# A nanobody at the surface of a DsrH family protein

The starting design is a 125-residue nanobody that sits with all three of its binding loops, the CDRs, against a largely helical face of a bacterial DsrH family protein. Every structure and binding effect described here is computed rather than measured.

Target sequence: MALVLVKYGTDHPVEKLKIRSAKAEDKIVLIQNGVFWALEELETPAKVYAIKDDFLARGYSEEDSKVPLITYSEFIDLLEGEEKFIG

Starting design: QVQLQESGGGLVQPGGSLRLSCAASGFKFFLYPMSWVRQAPGEGREWVSYIFAILDFIYYADSVKGRFTIARDNVKNTLYLLMDSLKSDDTAVYYCARVKPKSLFDIPESEFDVWGQGTQVTVSS

A model of the two together, with the target as the first chain:
């Protein structure tokens, strides 16, 4: 079980591979420009979250996100619950 | 329990260098953002530098930019502040702090949840 960080946008091939390679027991957190992935239907069995501040700062409303929005504090809580981290 | 312990302070001449250390214990060090904060006599606290290593995020106050470097060693669970070109204005007690922020910017002191006891830095000729 791993937590996967996605910080680059939707045309980034490494980030796309990270999303596609995630397993159902993994969690994906979209941060910085990675929050643009929150506007798309993602091909992944993993649970996906996006950082609220990063998403809203790019001009979207909460209703625009297809995934749950979380704070940095909630992100740290997720990190504490995981054994592995993929940056 | 969760603890932070600063060391490496001392007396130094203007233009000199110091390395401050902050030993962390009792928590998963690499997960948390960490900050250096200083307080000169009779002044309020001034944040100095901030690192959130998981995000590759490092930020410095304008007053120290280009002179100070924040770094961390996740094997030793130790935060560092490398201070170069020290000035008399840098005289202060330096604290390290653990941060659990809701946002990366405009972080209130209430979100600095663990503090060290501080180490004195004195820059005088």
């Amino acid at each position: 079980m791993a937590l996967v960080l996605v910080k680059y946008g939707t045309d980034h091939p490494v980030e796309k591979l990270k999303i596609r390679s995630a397993k159902a027991e993994d969690k994906i957190v979209l941060i910085q420009n990675g929050v643009f992935w929150a506007l798309e239907e993602l091909e992944t069995p993993a649970k996906v979250y996006a950082i609220k501040d990063d998403f809203l700062a790019r001009g979207y409303s909460e209703e625009d996100s297809k995934v749950p929005l979380i704070t940095y504090s909630e992100f740290i809580d997720l990190l504490e619950g995981e054994e592995k981290f993929i940056g | 329990q969760v603890q932070l312990q600063e060391s490496g302070g001392g007396l130094v001449q203007p233009g000199g260098s110091l390395r401050l250390s902050c030993a962390a214990s009792g928590f998963k060090f690499f997960l948390y953002p960490m900050s250096w904060v200083r307080q000169a006599p009779g002044e309020g606290r001034e944040w100095v530098s901030y690192i959130f290593a998981i995000l590759d995020f490092i930020y410095y106050a304008d007053s120290v930019k280009g002179r100070f470097t924040i770094a961390r060693d996740n094997v030793k669970n130790t935060l560092y502040l490398l201070m170069d070109s020290l000035k008399s204005d840098d005289t202060a007690v330096y604290y390290c702090a653990r941060v659990k922020p809701k946002s990366l910017f405009d972080i209130p002191e209430s979100e600095f949840d663990v503090w060290g006891q501080g180490t004195q830095v004195t820059v005088s000729s």

Numbering is sequential along each chain, with no antibody scheme applied. In CDR1, L31 and Y32 meet the target around E80. In CDR2, F52, I54 and L55 cover a hydrophobic patch that includes target Y72, F75 and I76. In CDR3, K100 forms a salt bridge with target D77, while P101 and K102 hydrogen-bond backbone to backbone with target S73 and Y72. Each candidate is built on and compared with the baseline, the best design so far.

## The helix face and its neighboring loops

What does Y32R do, given that the binder's tyrosine rests against target I76 and E80 and hydrogen-bonds to the latter?

Result: The replacement is predicted to boost binding, and this candidate becomes the baseline. Arginine keeps both neighbors and forms a salt bridge with target E80. Its positive charge probably suits the glutamate, while its long stem still covers the isoleucine.

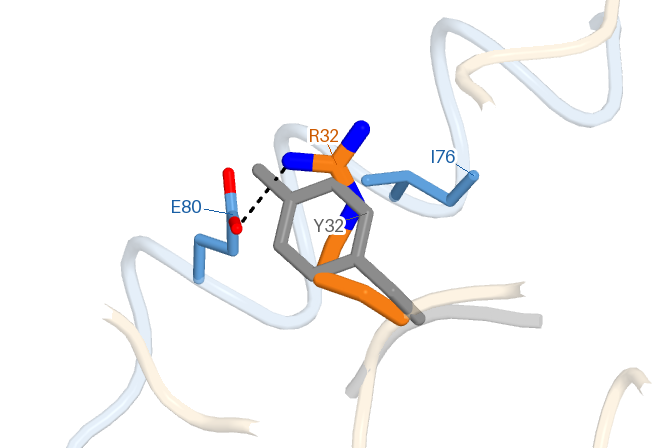
Y32R beside target I76 and E80, with the old side chain gray, the new one orange and target residues blue. Only one of the repeated predictions is pictured each time, with dashes for its possible hydrogen bonds; the text follows the consensus of the predictions, so the two can differ.

What happens when R32Y removes that salt bridge and L104P replaces a leucine lying against target Y72?

Result: The candidate ranks far lower and has no reliable pose. The starting design docks with tyrosine at binder position 32, so suspicion falls on the proline, which lacks a backbone NH and may distort CDR3.

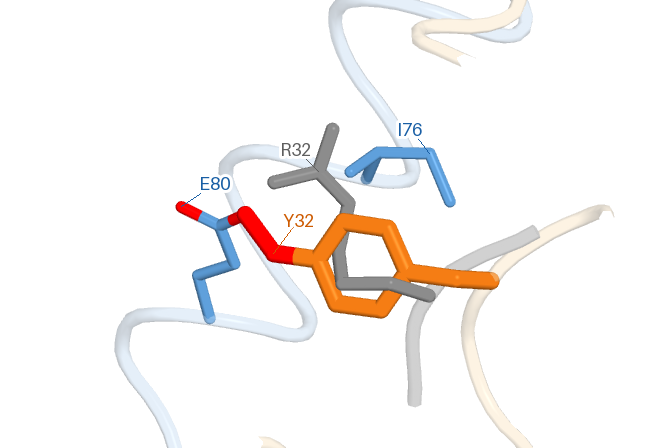
R32Y with target I76 and E80.

What if the same reversal, R32Y, comes with F57Y, at a binder position that has no lasting contact with the target?

Result: This pair ranks higher, and both replacements are carried forward. Binder Y32 regains its hydrogen bond to target E80, and Y57 makes a new one to target Q32. Binder F52, L55 and K102 also gain contacts with target Y72, F75 and T71, respectively. The design now differs from the start only by F57Y, so the added hydroxyl is the likely source of the gain.

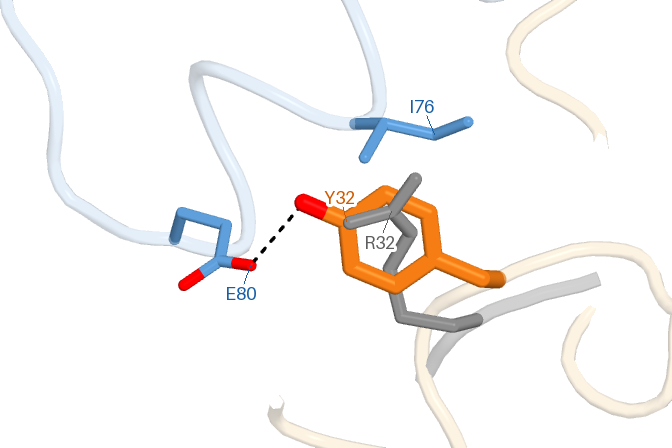
R32Y next to target I76 and E80.

Binder L31 leans on target L79 and E80, and P101 shares a backbone hydrogen bond with target S73. How do L31G and P101Y fare together?

Result: They are predicted to diminish binding sharply, and the binder cannot be placed with confidence. Glycine removes a hydrophobic side chain, while tyrosine adds bulk and frees a backbone that proline restrains. Either could be responsible.

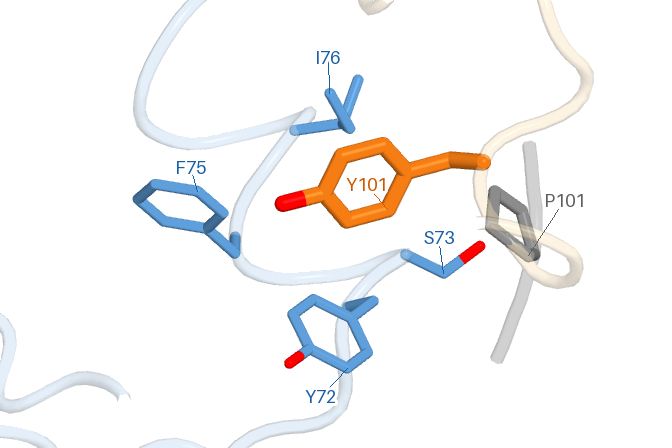
P101Y among target Y72, S73, F75 and I76.

What about F29G, at a position with no steady target partner, plus K102S, where lysine touches target T71 and bonds to the backbone of target Y72?

Result: The ranking is essentially unchanged, and the baseline stays. Serine preserves the backbone bond, which suggests that the lysine side chain is dispensable. Binder L55 gains contact with target I31 and a backbone hydrogen bond to target Q32, without evident benefit.

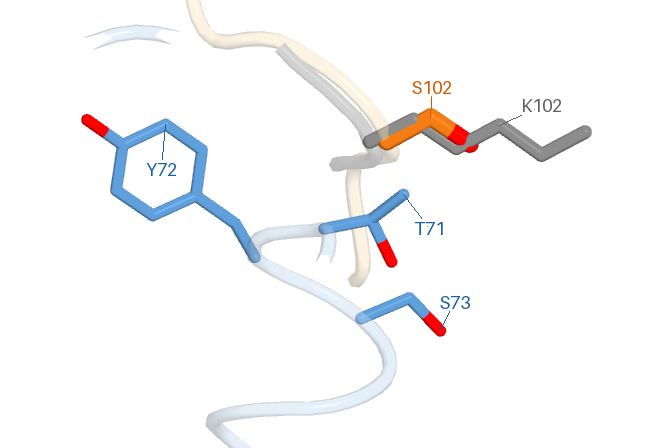
K102S beside target T71, Y72 and S73.

Binder K100 lies along target S73 and I76 and pairs with D77, while binder F105 rests on target D53. What follows from K100N with F105G?

Result: The candidate ranks much lower. Asparagine reaches only target S73, and glycine holds no stable contact. Losing the salt bridge and the surface covered by both long side chains plausibly explains the drop, though their shares cannot be separated.

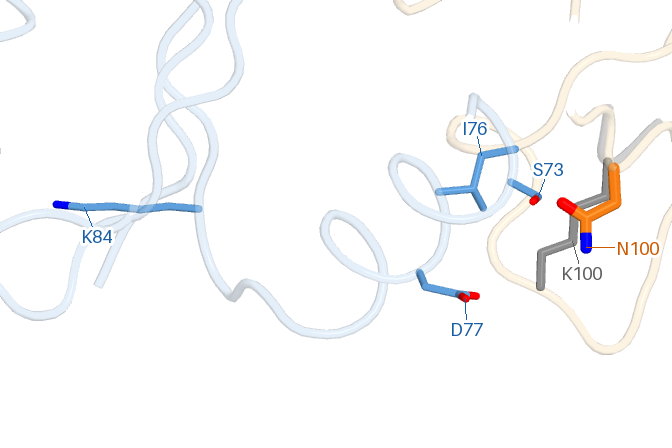
K100N with target S73, I76, D77 and K84.

How does the design respond to Y32L and L104G, when the tyrosine meets target I76 and E80, and the leucine touches target Y72 and bonds through its backbone to target D53?

Result: Predicted binding is greatly diminished, with no dependable pose. Leucine cannot supply the tyrosine's hydrogen bond, and glycine offers target Y72 no side chain, so both loops may suffer.

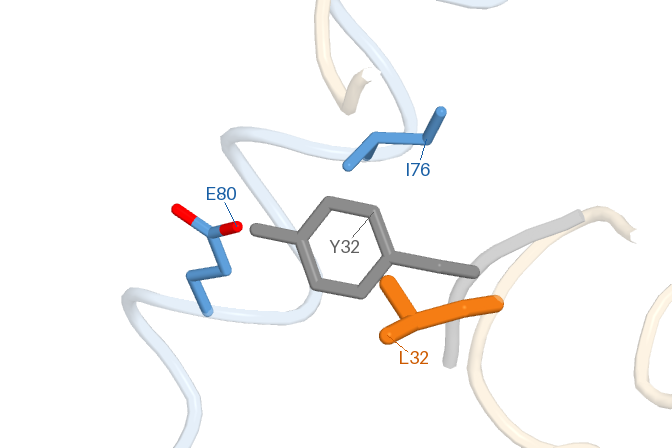
Y32L beside target I76 and E80.

## The rim of the interface

What if F29G and K102S return alongside P33L and D106N? Binder P33 touches target I76, K102 meets target T71 and Y72, and neither F29 nor D106 has a steady partner.

Result: The combination is predicted to boost binding, and all four replacements enter the baseline. S102 keeps the lysine's contacts, while G29, L33 and N106 make no lasting ones. Binder I54 now reaches target L5, L55 gains target I31 and Q32, and F52 loses target F75. Since F29G and K102S alone give the same L55 contacts without ranking higher, P33L or D106N probably contributes, perhaps by adjusting loop shape.

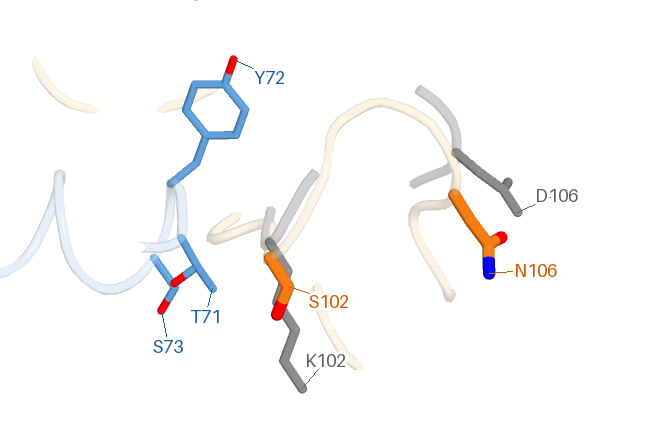
K102S and D106N with target T71, Y72 and S73.

Binder Y57 lies against target Q32 and hydrogen-bonds to it, and F105 covers target D53. Where do Y57D and F105N leave the design?

Result: It ranks lower. Aspartate makes no stable contact, asparagine only grazes target D53, and binder L55 loses target I31 and F75. These small polar residues probably lack the reach and surface of the rings they replace.

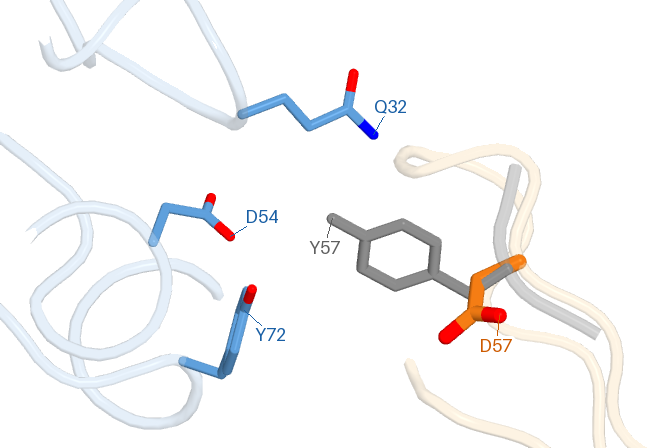
Y57D near target Q32, D54 and Y72.

What does F27Y do by adding a hydroxyl to a binder ring that just brushes target E80?

Result: This single replacement is predicted to diminish binding greatly. The tyrosine hydrogen-bonds to target E80, while binder I54 loses target L5. The new bond may pull the binder away from a better fit, but the contacts do not fully explain so large a drop.

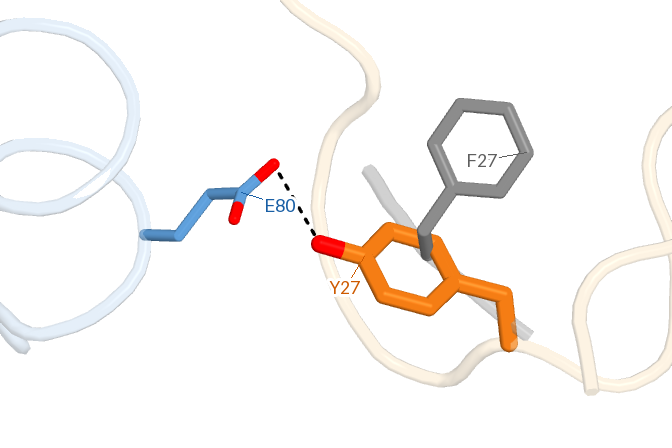
F27Y beside target E80, with the old binder laid onto the new pose.

## The hydrophobic patch and the CDR3 edge

How do L31H, Y32R, I54V and L104I fare as a set? Binder L31 touches target L79, E80 and F85, and Y32 meets target I76 and E80. Binder I54 sits among target L5, F75 and L79, and L104 spans target D53 and Y72.

Result: The set ranks far lower and yields no trustworthy pose. Histidine may be too polar for its surroundings, or isoleucine's branching may disturb CDR3. Y32R ranks higher on its own in the starting design, but its effect here cannot be isolated.

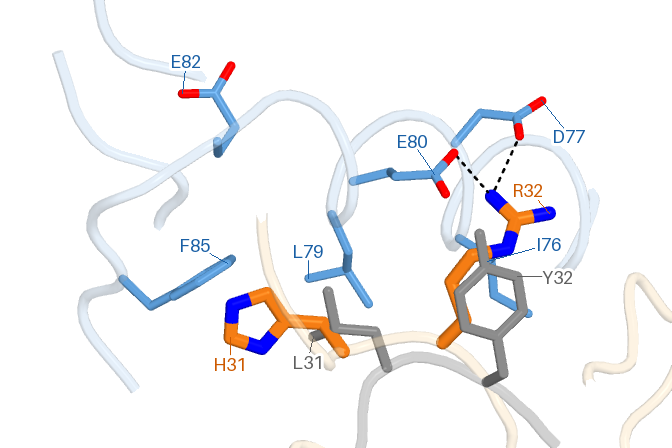
L31H and Y32R with target I76, D77, L79, E80, E82 and F85.

What comes of F27R, I54F, S102F and L104V? Binder F27 skims target E80, I54 fills the patch around target F75, S102 adjoins target T71 and Y72, and L104 meets target D53 and Y72.

Result: Binding is predicted to diminish steeply, and no clear docking emerges. The new rings may crowd the interface, and valine may fall short of target Y72, but no single cause can be assigned.

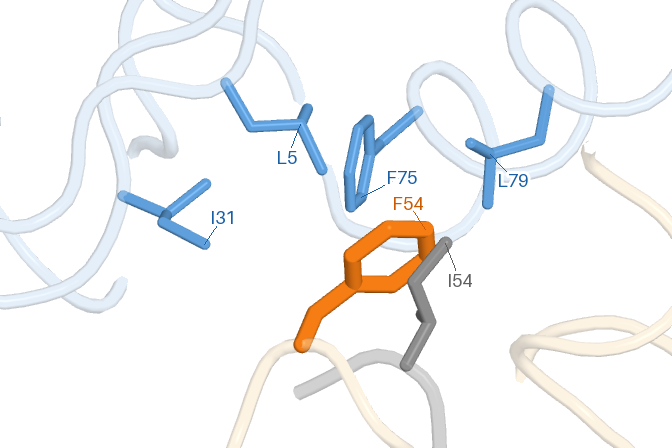
I54F among target L5, I31, F75 and L79.

Binder V99 has only glancing contact with target I76, whereas S103 hydrogen-bonds to target D53. What is the effect of V99P with S103N?

Result: The candidate ranks far below the baseline, and its placement is uncertain. Proline could redirect the base of CDR3, or asparagine could be too long to reproduce serine's bond.

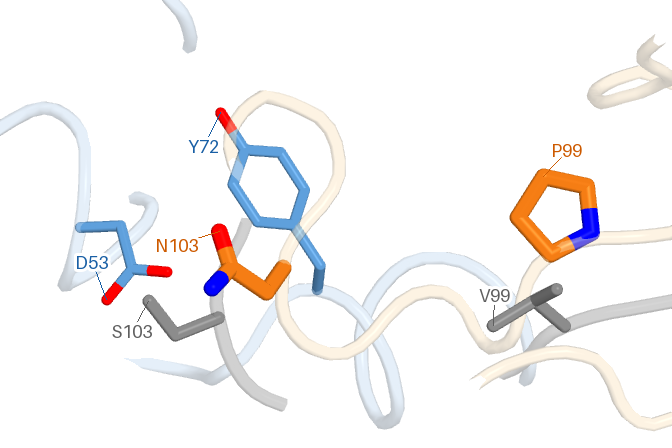
S103N and V99P with target D53 and Y72.

And L55Y with P101L? Binder L55 nestles against target I31, Y72 and F75, with a backbone bond to Q32, while binder P101 touches target Y72 and bonds to S73.

Result: The pair ranks much lower, and the pose shifts. Y55 gains a hydrogen bond to target D54 but loses target F75, and L101 has no steady contact. Despite some new contacts elsewhere, binder L31 and Y32 no longer rest against target E80, and F52 leaves target I76. The gains apparently fail to offset a poorer fit along the helix.

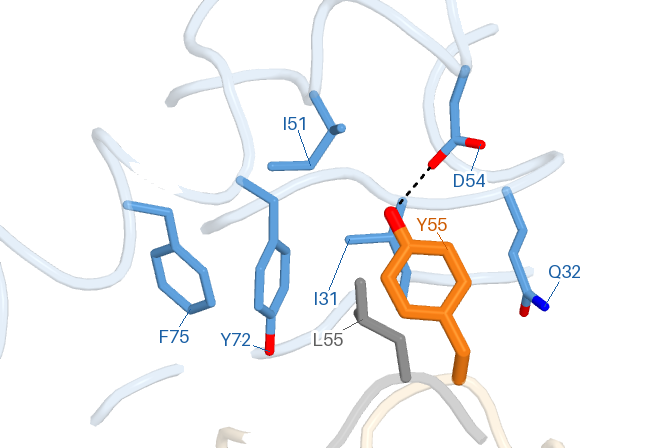
L55Y among target I31, Q32, I51, D54, Y72 and F75.

What happens with Y32I, F52W, P101I and S103H? Binder Y32, P101 and S103 hydrogen-bond to target E80, S73 and D53, respectively, and F52 lies across target Y72 and I76.

Result: These replacements are predicted to diminish binding severely, leaving no credible pose. All three loops change at once, so lost hydrogen bonds, added bulk and altered CDR3 shape are all possible causes.

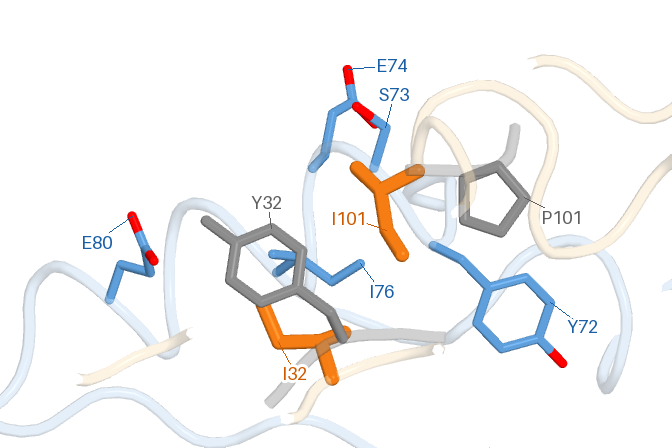
Y32I and P101I with target Y72, S73, E74, I76 and E80, the candidate laid onto the earlier design's pose.

## The nonpolar side chains of CDR1 and CDR2

What does F52L alone do to the binder's contact with target Y72 and I76?

Result: The candidate ranks far lower. Leucine retains target Y72 but misses I76. Nearby, binder I54 loses target L5, and L55 loses target I31 and its bond to Q32. The broad phenyl ring probably both spans the helix surface and positions the rest of CDR2.

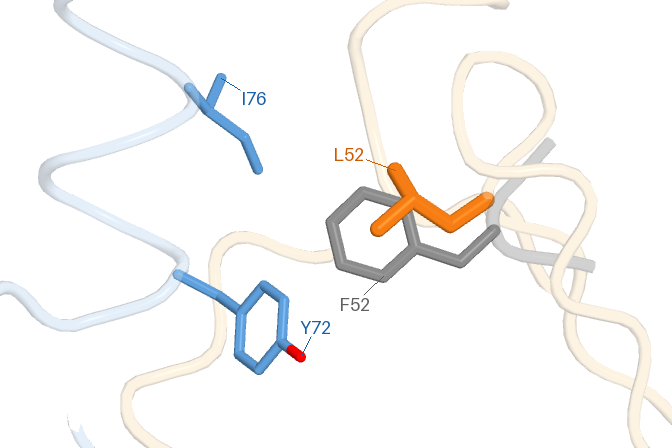
F52L beside target Y72 and I76.

Binder L31 fits against target L79, E80 and F85. How does L31I, which keeps the size but moves the branch, compare?

Result: Predicted binding is strongly diminished. Isoleucine makes no lasting contact, and binder Y32 trades its hydrogen bond to target E80 for one to the backbone of target L79. Binder I54 and L55 also lose target L5 and I31. Branching close to the backbone seems to fit poorly here, even with hydrophobic character preserved.

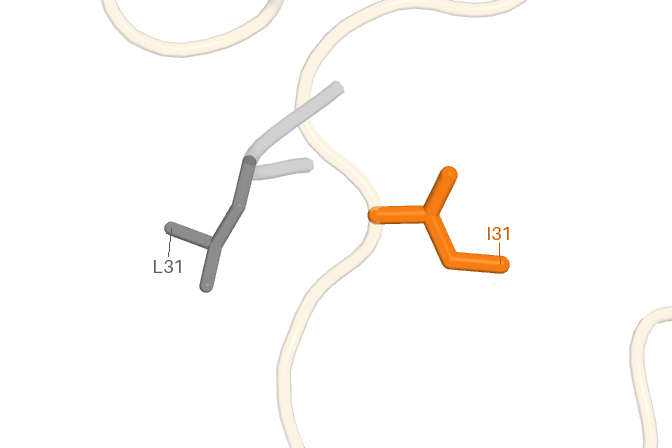
L31I with the old binder laid onto the new pose and no target residue near enough to draw.

What if I54W puts a large ring where the binder's isoleucine meets target L5, F75 and L79?

Result: It ranks much lower. Tryptophan touches the same residues, but binder L55 loses target F75, and Y57 parts from target Q32 altogether. The extra bulk probably displaces its CDR2 neighbors.

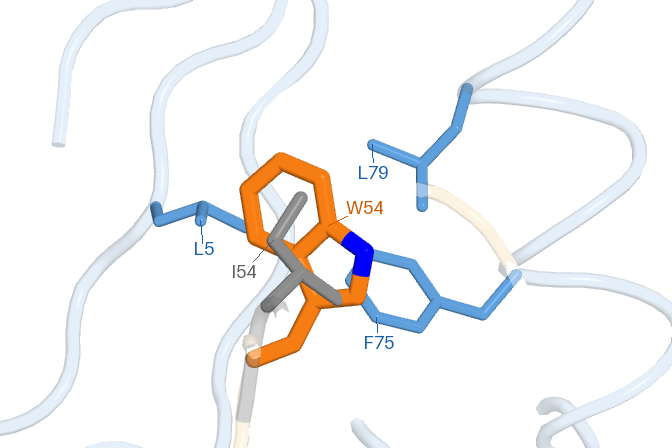
I54W among target L5, F75 and L79.

What if I54V instead shortens the side chain facing target L5, F75 and L79 by one carbon?

Result: Predicted binding stays about level, and the baseline keeps isoleucine. Valine holds target F75 and L79 but loses L5. That contact therefore looks dispensable, and its loss alone is unlikely to explain the drops seen in other candidates.

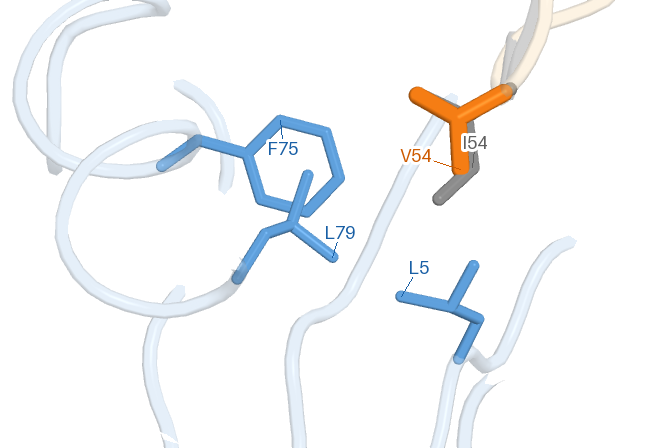
I54V among target L5, F75 and L79.

## The whole interface

The best design carries F29G, P33L, F57Y, K102S and D106N. It ranks far higher than the start, and its interface is predicted with confidence.

Final design: QVQLQESGGGLVQPGGSLRLSCAASGFKGFLYLMSWVRQAPGEGREWVSYIFAILDYIYYADSVKGRFTIARDNVKNTLYLLMDSLKSDDTAVYYCARVKPSSLFNIPESEFDVWGQGTQVTVSS

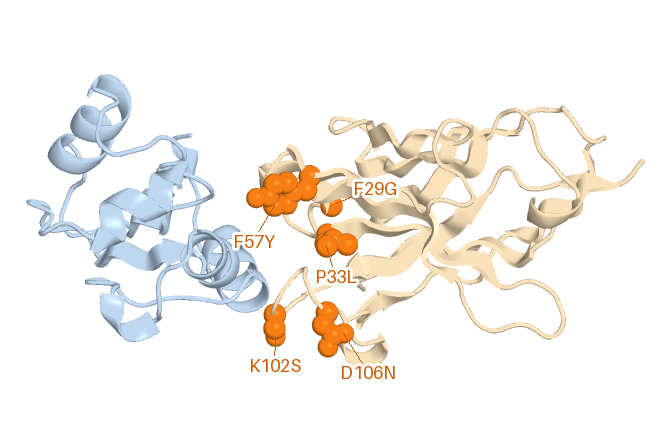
The final complex, with the target pale blue, the binder pale orange and side chains that differ from the start as orange spheres.

The predictions favor closely fitted hydrophobic side chains at the center: leucine at binder position 31 against target L79 and F85, phenylalanine at 52 across target Y72 and I76, isoleucine or valine at 54 against target F75 and L79, and leucine at 55 beside target I31.

Around that center, they favor polar partners with enough reach: binder Y57 for target Q32, K100 for target D77, and Y32 for target E80, where arginine is also favored in the starting background. In CDR3 they favor keeping P101, S103, L104 and F105 along target Y72, S73 and D53, although that evidence comes from combined replacements. Binder position 102 bonds through its backbone and accepts lysine or serine.

The clearest things to avoid in the binder are tyrosine at 27, isoleucine at 31, leucine at 52, tryptophan at 54 and proline at 104. An added hydrogen bond appears to help predicted binding only when the surrounding fit survives.